Nanobody design against a PTS EIIB type-3 domain

The target is a PTS EIIB type-3 domain-containing protein from Coriobacteriaceae.

Target sequence: MKWMLCCFAGMTTSILGAKLEEEARGRGLDVEVKVFPIAEAESAMDGMQAILLGPHVKYMAEELAKTAGDIPIYIIPPQDFGMMNTKKIVDAVLEAIG

Starting nanobody binder, numbered sequentially along the chain: EVQLVESGGGLVQAGGSLRLSCAASGRTSILRVMGWFRQAPGKERTFVARINLRNGNTYYADSVKGRFTISRDNAKNTVYLQMNSLKPEDTAIYYCAAGVAFSDDEEFGYWGQGTQVTVSS

Here is the predicted structure of the unmutated complex.
């Protein structure tokens, strides 16, 4: 599976992406987390099974929903983003995918 | 732009049942989740139930589990709340809510006007 992760650019976003992949792998899931700037999300979303938005870019959810088709969009809560609560984030994304 | 309209509220005796409806109109193709909240007099609005519009998965507040059922009719862009075994403490204004993304914070971008449910003892 491929998941898109969009936040403001920075080392924290890349670290979160890697930790999400590690959490998924620990559950036996083959997940690749692709980090993109929010400005590139619409052009890069093809082939993704989920779009994860950091709290700072949640304002883009409605615009992305217009072009995402069936791809679910999950907004990471600020507390979980800051604490990198990967177990909870992975649970929520898998629930959204179904 | 999305509009939500609730219906089906009313007065019912304790132990009775009631079915609420919420019809969505406008740009409904962007919606991913719908749900119900309620607000008792003088209290904060609280979560009741939500449904994933893509896969049908549901989630309920503990206070209503086993008594309330949320469901959807894809063809009518409508969600329902079947309320069984009603208690006086279920008395509230019930609000339909909808969102374009999934979130754990009960944050929904679209809200209906509310429908009154009154449960008499």
């Amino acid at each position: 599976m491929k998941w898109m992760l969009c936040c403001f650019a920075g080392m924290t976003t890349s670290i979160l992406g890697a930790k999400l992949e590690e959490e998924a792998r620990g559950r036996g899931l083959d997940v690749e987390v692709k980090v993109f700037p929010i400005a590139e999300a619409e052009s890069a979303m093809d082939g993704m099974q989920a779009i994860l938005l950091g709290p700072h870019v949640k304002y883009m959810a409605e615009e992305l929903a217009k072009t995402a088709g069936d791809i679910p969009i999950y907004i990471i809560p600020p507390q979980d983003f800051g604490m990198m609560n990967t177990k909870k984030i992975v649970d929520a994304v898998l629930e959204a995918i179904g | 732009e999305v509009q939500l309209v609730e219906s089906g509220g009313g007065l019912v005796q304790a132990g009775g049942s009631l079915r609420l409806s919420c019809a969505a109109s406008g740009r409904t193709s962007i919606l991913r989740v719908m749900g119900w909240f309620r607000q008792a007099p003088g209290k904060e609005r609280t979560f009741v139930a939500r449904i994933n519009l893509r896969n049908g998965n549901t989630y309920y507040a503990d206070s209503v589990k086993g008594r309330f059922t949320i469901s959807r009719d894809n063809a009518k862009n409508t969600v329902y709340l079947q309320m069984n075994s009603l208690k006086p403490e279920d008395t509230a204004i019930y609000y339909c809510a909808a969102g374009v993304a999934f979130s754990d914070d009960e944050e929904f971008g679209y809200w209906g006007q509310g429908t009154q449910v009154t449960v008499s003892s």

Every structure and every effect on binding described here is a computed prediction, and none is measured.

Round 1 makes the edit Asn57Glu in the binder's CDR2, where the asparagine only grazes the target's Glu95 and Gly98. The prediction for Asn57Glu is a worse binder. The new carboxylate sits near that of target Glu95, so repulsion between like charges is the likely cost. The starting design remains the baseline.

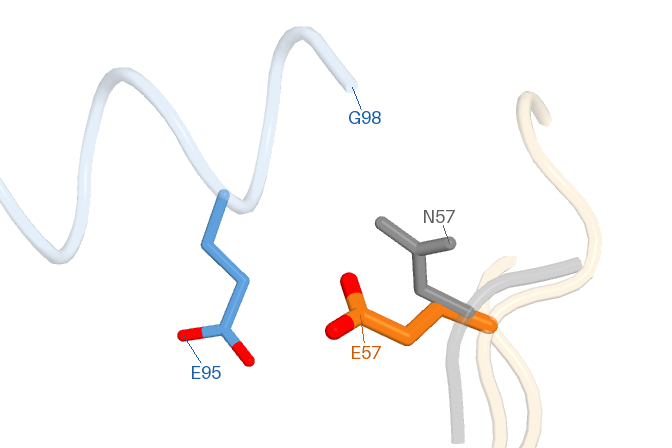
Asn57Glu near target Glu95 and Gly98, with the old side chain in gray, the new one in orange and target residues in blue. Dashes in these pictures mark polar contacts in a single prediction; only those that persist from model to model count as bonds in the text.

Round 2 makes Asp104Phe in CDR3. The aspartate lies against the target's Tyr74, Pro77 and Lys88, with a hydrogen bond to the tyrosine and a salt bridge to the lysine, though it is also near the like charge of target Asp80. When Asp104Phe is modeled, the complex is destabilized. The phenylalanine finds no lasting contact, so it appears to give up these interactions for nothing in return. The baseline stays.

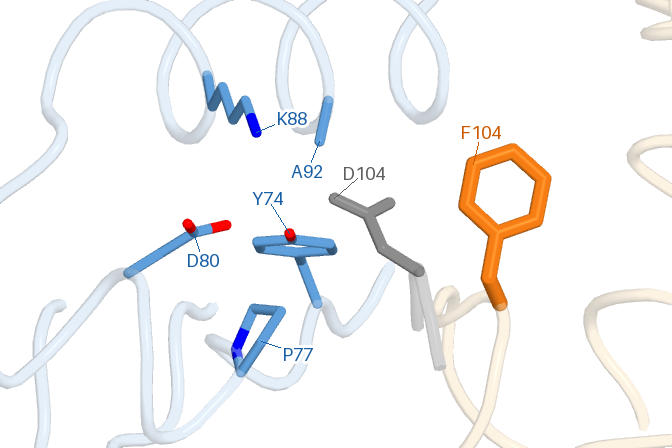
Asp104Phe with target Tyr74, Pro77, Asp80 and Lys88.

Round 3 makes Arg32Val in CDR1, where the arginine hydrogen bonds to the backbone of Gly69 in a target loop. With Arg32Val, predicted affinity worsens. Valine makes no steady contact, and the binder's Ile30 also loses its packing against target Lys66. A short, branched side chain probably cannot span the gap. The edit is dropped.

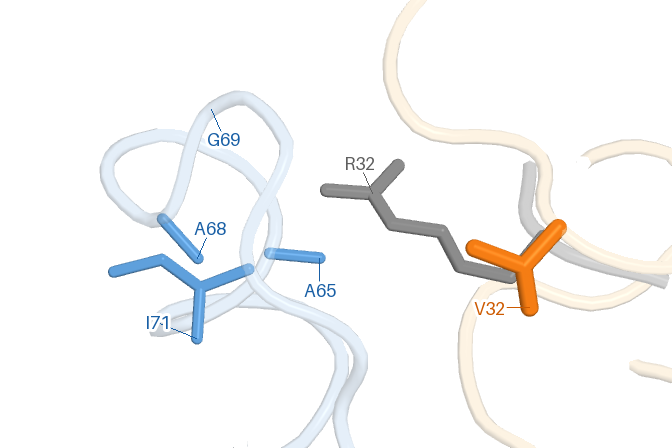
Arg32Val with target Ala65, Ala68, Gly69 and Ile71.

Round 4 makes Phe102Met in CDR3. The phenylalanine rests on the target's Pro72 and Ala96, while its backbone hydrogen bonds to that of target Ile73 and Ile75, much as neighboring strands pair in a sheet. Given Phe102Met, the model expects diminished binding. Methionine keeps the backbone pairing and the Ala96 contact but leaves Pro72, which suggests that a flexible chain covers this nonpolar patch less well than the ring. The baseline is unchanged.

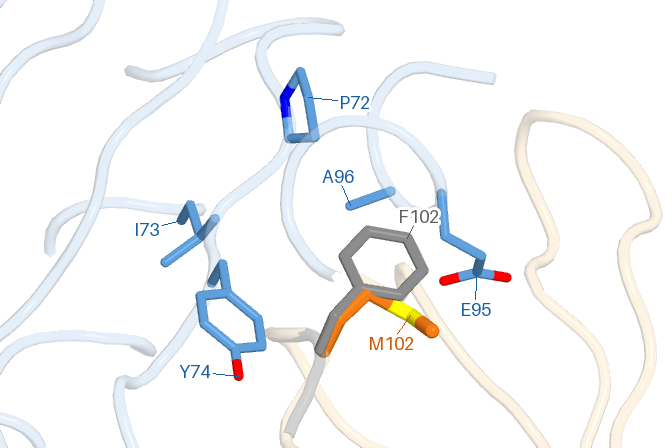
Phe102Met with target Pro72, Ile73, Tyr74 and Ala96.

Round 5 combines Ser103Asp and Tyr110Leu in CDR3. The serine brushes the target's Tyr74 and Ile75, and the tyrosine hydrogen bonds to Glu62 on a target helix. Upon these edits, the complex is predicted to form far less readily. Asp103 gains a salt bridge to target Lys58 and binder Phe102 picks up target Tyr74, but Leu110, with no polar group, loses touch with the target. That loss may matter, though either edit could be responsible. Neither is kept.

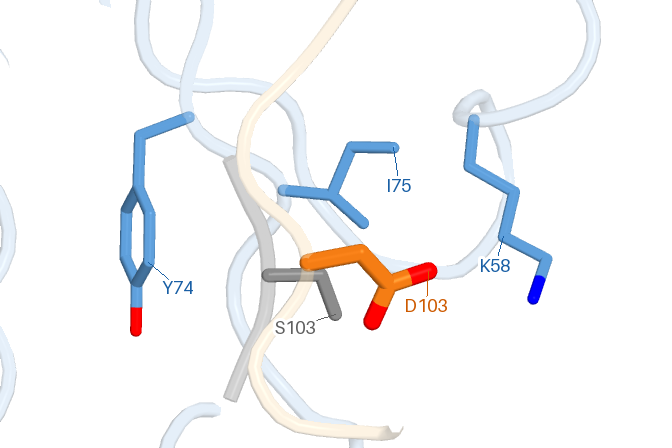
Ser103Asp with target Lys58, Tyr74 and Ile75.

Round 6 makes Arg32Lys, again replacing the side chain that bonds to the target's Gly69 backbone. For Arg32Lys, the prediction is essentially no change in binding. Lysine makes the same hydrogen bond, so another long donor seems able to stand in for arginine. The baseline keeps Arg32.

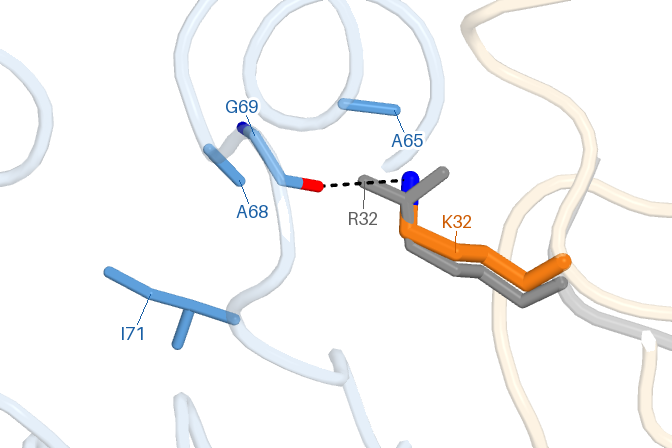
Arg32Lys with target Ala65, Ala68, Gly69 and Ile71.

Round 7 makes Arg32Met, at the same link to target Gly69. When Arg32Met is modeled, the stability of the complex is about the same. Methionine gives up the hydrogen bond and lies against target Pro72. Elsewhere, binder Tyr59 gains a bond to target Glu95, while binder Ile30 and Asn52 lose their contacts with target Lys66 and Ala96, respectively. Taken with valine and lysine, this suggests that reach matters more than charge here. The baseline stays.

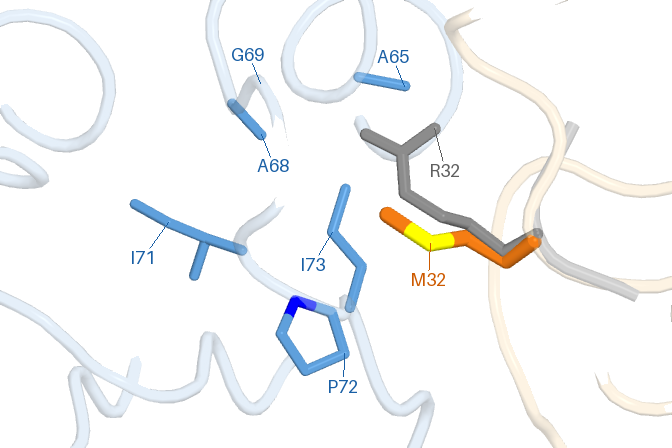
Arg32Met with target Gly69, Ile71, Pro72 and Ile73.

Round 8 pairs Val100Asn with Tyr110Ile in CDR3. The valine sits against the target's Ala61 and Glu62, and the tyrosine bonds to that same glutamate. Predicted affinity worsens sharply. The model cannot place the binder with confidence, so there are no new contacts to interpret. Disturbing nonpolar packing and a hydrogen bond on the same helix is a plausible cause, but the edits cannot be separated. Both are discarded.

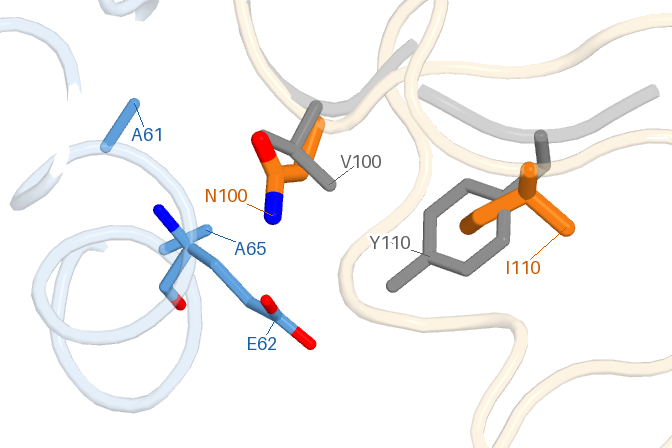
Val100Asn and Tyr110Ile with target Ala61, Glu62 and Ala65.

Round 9 makes Arg54Tyr and Asn55Trp in CDR2. The arginine hardly reaches target Asp70, while the asparagine bonds to the backbone of target Glu95 and rests on Gly98. Given this pair, the model expects greatly diminished binding. Again no reliable bound arrangement emerges. Bulky rings may fit poorly beside the end of the target chain, though contacts cannot confirm this. The baseline holds.

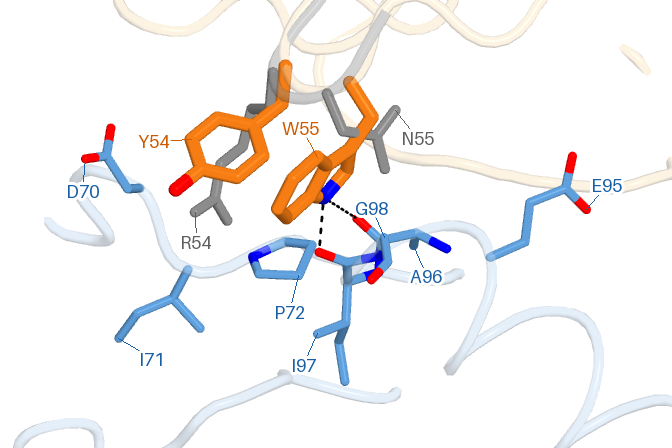
Arg54Tyr and Asn55Trp with target Asp70, Pro72, Glu95 and Gly98.

Round 10 makes Arg54Lys, replacing the arginine that only skims target Asp70. Upon Arg54Lys, the modeled complex forms more readily. Lysine makes a salt bridge with Asp70. Since both side chains are positive, the gain probably comes from how the smaller amine is placed against this loop. The edit enters the baseline.

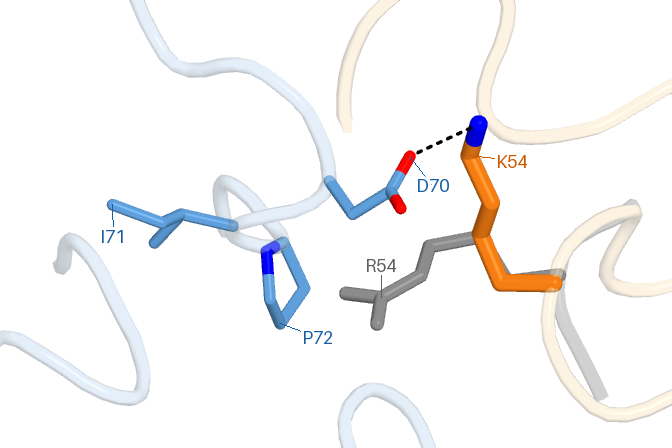
Arg54Lys with target Asp70, Ile71 and Pro72.

Round 11 makes Ser103Gly, where the serine lightly touches the target's Tyr74 and Ile75. The prediction for Ser103Gly is a better binder. Glycine's own contacts are just as faint and do not explain the gain. Binder Ile30 and Arg32 gain packing on target Glu62 and Ala65, respectively, although binder Glu1 also nears the like charge of Glu62. Binder Asp104 loses its bonds to target Tyr74 and Lys88 but escapes Asp80. Glycine's backbone freedom may let the binder settle differently. The edit is carried forward.

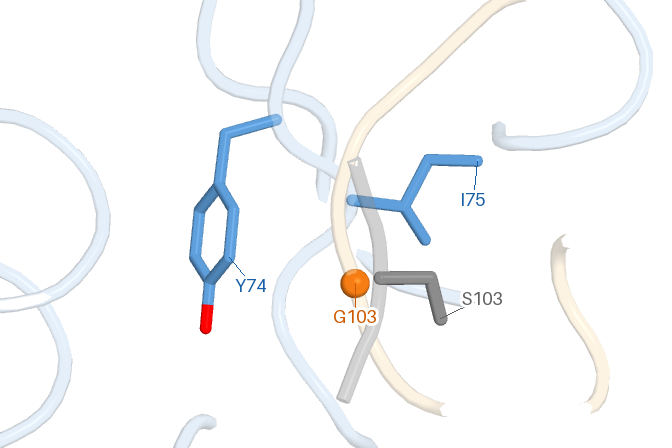
Ser103Gly with target Tyr74 and Ile75.

Round 12 combines Asn52Arg in CDR2 with Val100Tyr. The asparagine bonds to the backbone of target Ala96, and the valine now lies against target Ala61, Glu62 and Ala65. When the pair is modeled, the complex is strongly destabilized. Arg52 trades the backbone bond for a salt bridge with target Glu95, and binder Asp104 regains its bridge to target Lys88. Tyr100 touches what valine did, but binder Ile30 loses target Glu62. Either larger side chain may shift the fit. The baseline stays.

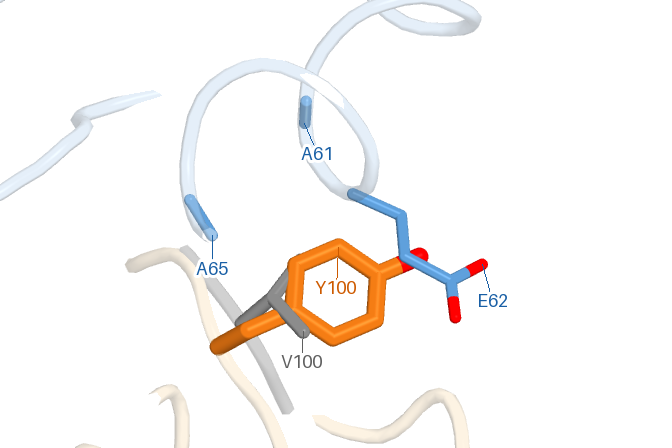
Val100Tyr with target Ala61, Glu62 and Ala65.

Round 13 makes Phe102Leu. In this baseline the ring covers the target's Pro72, Tyr74 and Ala96. With Phe102Leu, predicted affinity worsens. Leucine keeps the backbone pairing and Ala96 but loses Pro72 and Tyr74, and a salt bridge between binder Arg50 and target Glu95 disappears. As with methionine, poorer coverage of the patch is the likely reason. The edit is not kept.

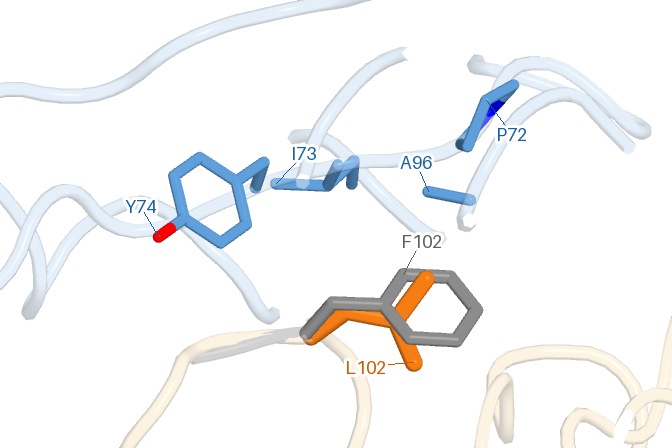
Phe102Leu with target Pro72, Ile73, Tyr74 and Ala96.

Round 14 pairs Arg27Asn in CDR1 with Asp104Ile. The arginine lies against target Lys66 despite their like charges, and the aspartate now rests only on target Pro77. Given these edits, the model expects much weaker binding. Asn27 has no steady contact, Ile104 stays on Pro77, and the salt bridge to target Lys58 passes from binder Glu107 to Glu106. Lost packing may outweigh the relief of repulsion, but neither edit is tested alone. The baseline holds.

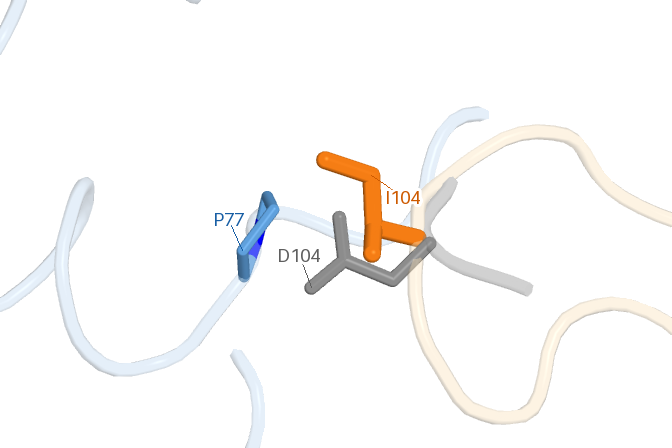
Asp104Ile with target Pro77.

Round 15 makes Asn55Asp and Asn57Ser. Both asparagines now bond to the target's Glu95 backbone, and Asn55 also bonds to Ala96 and rests on Gly98. Upon these edits, the complex is predicted to form far less readily. Asp55 only grazes Gly98, Ser57 falls out of contact, and binder Arg32 loses target Ala65 and Ile71. The exposed carbonyls at a helix end favor donors, which probably explains the result: aspartate cannot donate, and serine may be too short. Both edits are dropped.

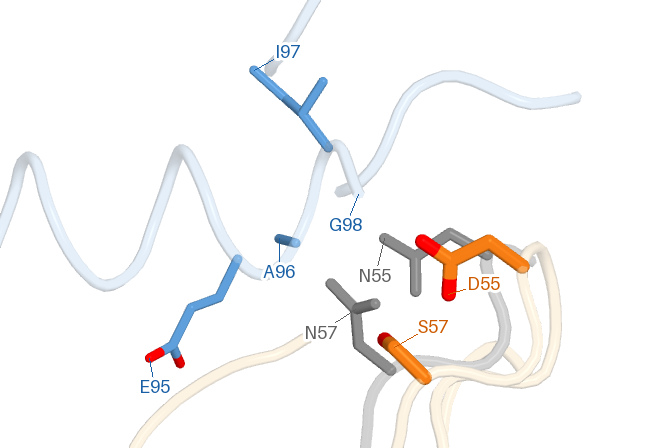
Asn55Asp and Asn57Ser with target Glu95, Ala96, Ile97 and Gly98.

Round 16 combines Phe102Thr with Tyr110His. The phenylalanine covers target Pro72, Tyr74 and Ala96, and the tyrosine bonds to target Glu62. The prediction for this pair is a far worse binder. Histidine preserves the Glu62 bond, while threonine keeps only the backbone pairing. Binder Ile30 and Arg32 also lose packing, and new bonds from binder Asn57 and Tyr59 to target Glu95 do not compensate. The uncovered patch is the likelier cause, though histidine may contribute. The baseline stays.

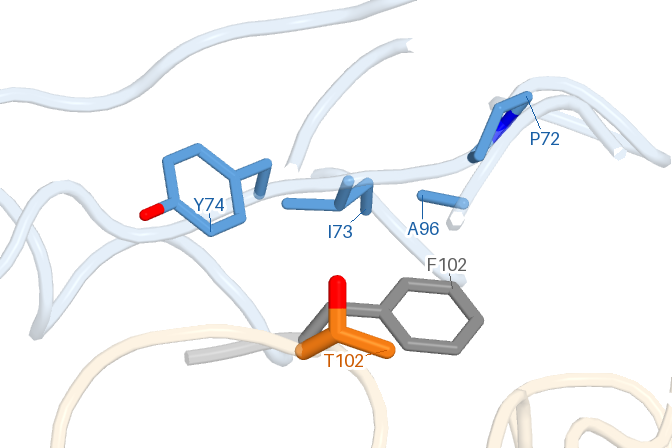
Phe102Thr with target Pro72, Ile73, Tyr74 and Ala96.

Round 17 combines Arg32Gln with Phe102Leu. The arginine touches target Ala65 and bonds to the backbone of Gly69 and Ile71, while the phenylalanine covers target Pro72, Tyr74 and Ala96. When the pair is modeled, the complex is stabilized. Gln32 bonds to the Ile71 and Ile73 backbone and packs against Pro72 and Ile73, while Leu102 holds Tyr74 and Ala96. Binder Lys54 exchanges its salt bridge for a bond to the target's Gly69 backbone.

Leucine alone does worse on this same baseline, so glutamine makes the difference in its company. The amide can both donate to and accept from the target backbone, and the side chain appears to take over the Pro72 surface that leucine vacates. Both edits enter the baseline.

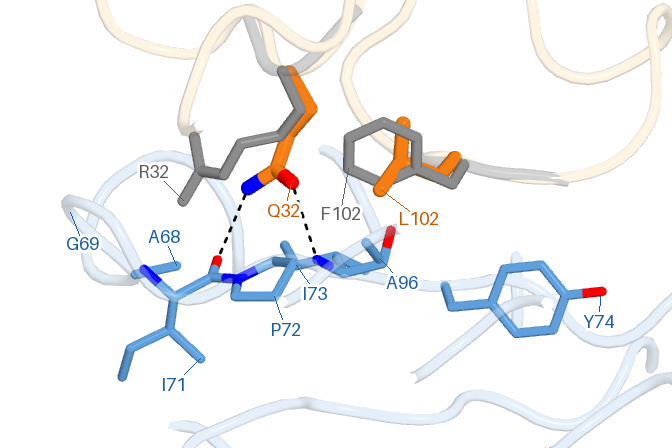
Arg32Gln and Phe102Leu with target Ile71, Pro72, Ile73, Tyr74 and Ala96.

Round 18 makes Ile30Leu in CDR1 and Leu102Met. The isoleucine lies against the target's Glu62, Ala65 and Lys66, and the leucine against Tyr74 and Ala96. Predicted affinity worsens. Leu30 loses Glu62 and Met102 loses Tyr74, while binder Lys54 returns from target Gly69 to its salt bridge with Asp70. Both replacements are nonpolar, so shape is the likely issue, at one position or both. Neither is kept.

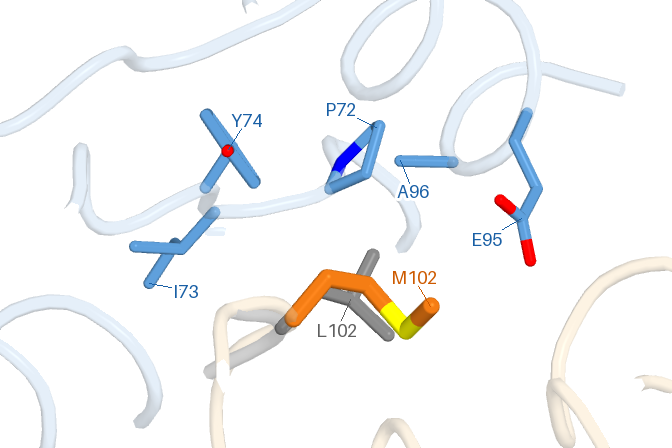
Leu102Met with target Pro72, Ile73, Tyr74 and Ala96.

Round 19 makes Gln32Arg and Lys54Arg. The glutamine engages the target from Ile71 to Ile73, and the lysine bonds to target Gly69 and rests on Asp70. Given these edits, the model expects greatly diminished binding. Arg32 bonds to Gly69 and Ile71 but leaves Pro72 and Ile73, Arg54 only rests on Asp70, and binder Leu102 loses target Tyr74. This fits the inference that Leu102 depends on Gln32, and agrees with the earlier preference for Lys54. The baseline stays.

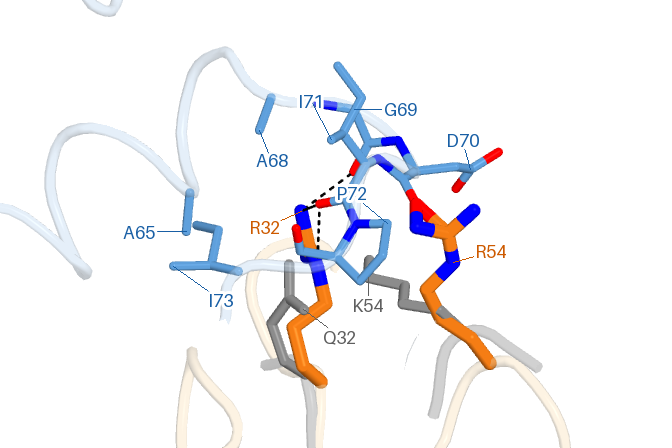
Gln32Arg and Lys54Arg with target Gly69, Asp70, Ile71, Pro72 and Ile73.

The best design overall comes from round 17 and carries Arg32Gln, Arg54Lys, Phe102Leu and Ser103Gly. It is predicted to bind far better than the starting nanobody, with a confidently modeled interface.

Final sequence: EVQLVESGGGLVQAGGSLRLSCAASGRTSILQVMGWFRQAPGKERTFVARINLKNGNTYYADSVKGRFTISRDNAKNTVYLQMNSLKPEDTAIYYCAAGVALGDDEEFGYWGQGTQVTVSS

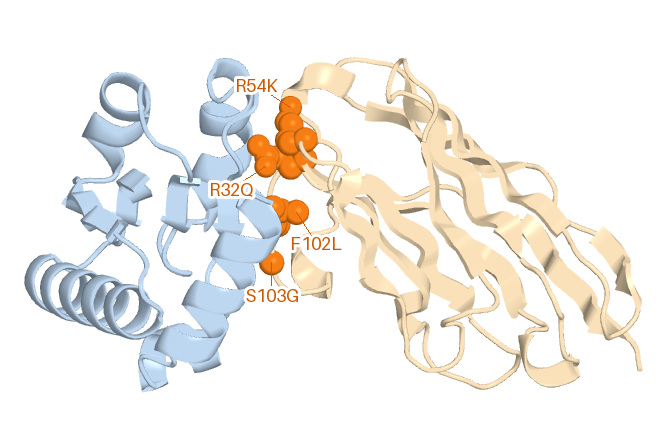
The final complex, with the target in pale blue, the binder in pale orange and the side chains that differ from the start as orange spheres.

The predictions favor a binder that pairs its CDR3 backbone with the target strand at Ile73 and Ile75 and covers the nearby Pro72, Tyr74 and Ala96. Phenylalanine at binder position 102 provides that cover, but leucine partnered with Gln32 does better. Position 32 needs reach, position 103 favors glycine, and position 54 favors lysine beside target Gly69 and Asp70.

On the flanks, the favored designs keep binder Asn52, Asn55 and Asn57 as neutral donors to the target backbone at Glu95 and Ala96. They set binder Ile30 and Val100 against the target helix from Ala61 to Lys66, with Tyr110 bonding to target Glu62 and Glu107 bridging to target Lys58. Most of these flanking positions are edited only in pairs, so their individual importance is less certain.

The predictions disfavor acidic side chains near target Glu95, valine at binder position 32, a poorly fitting side chain at 102, phenylalanine at 104 and the bulky pairs tried at 52 with 100 and 54 with 55. A new salt bridge is no guarantee of a predicted gain, since several come with worse outcomes, and this target appears to reward close packing and backbone hydrogen bonds more consistently.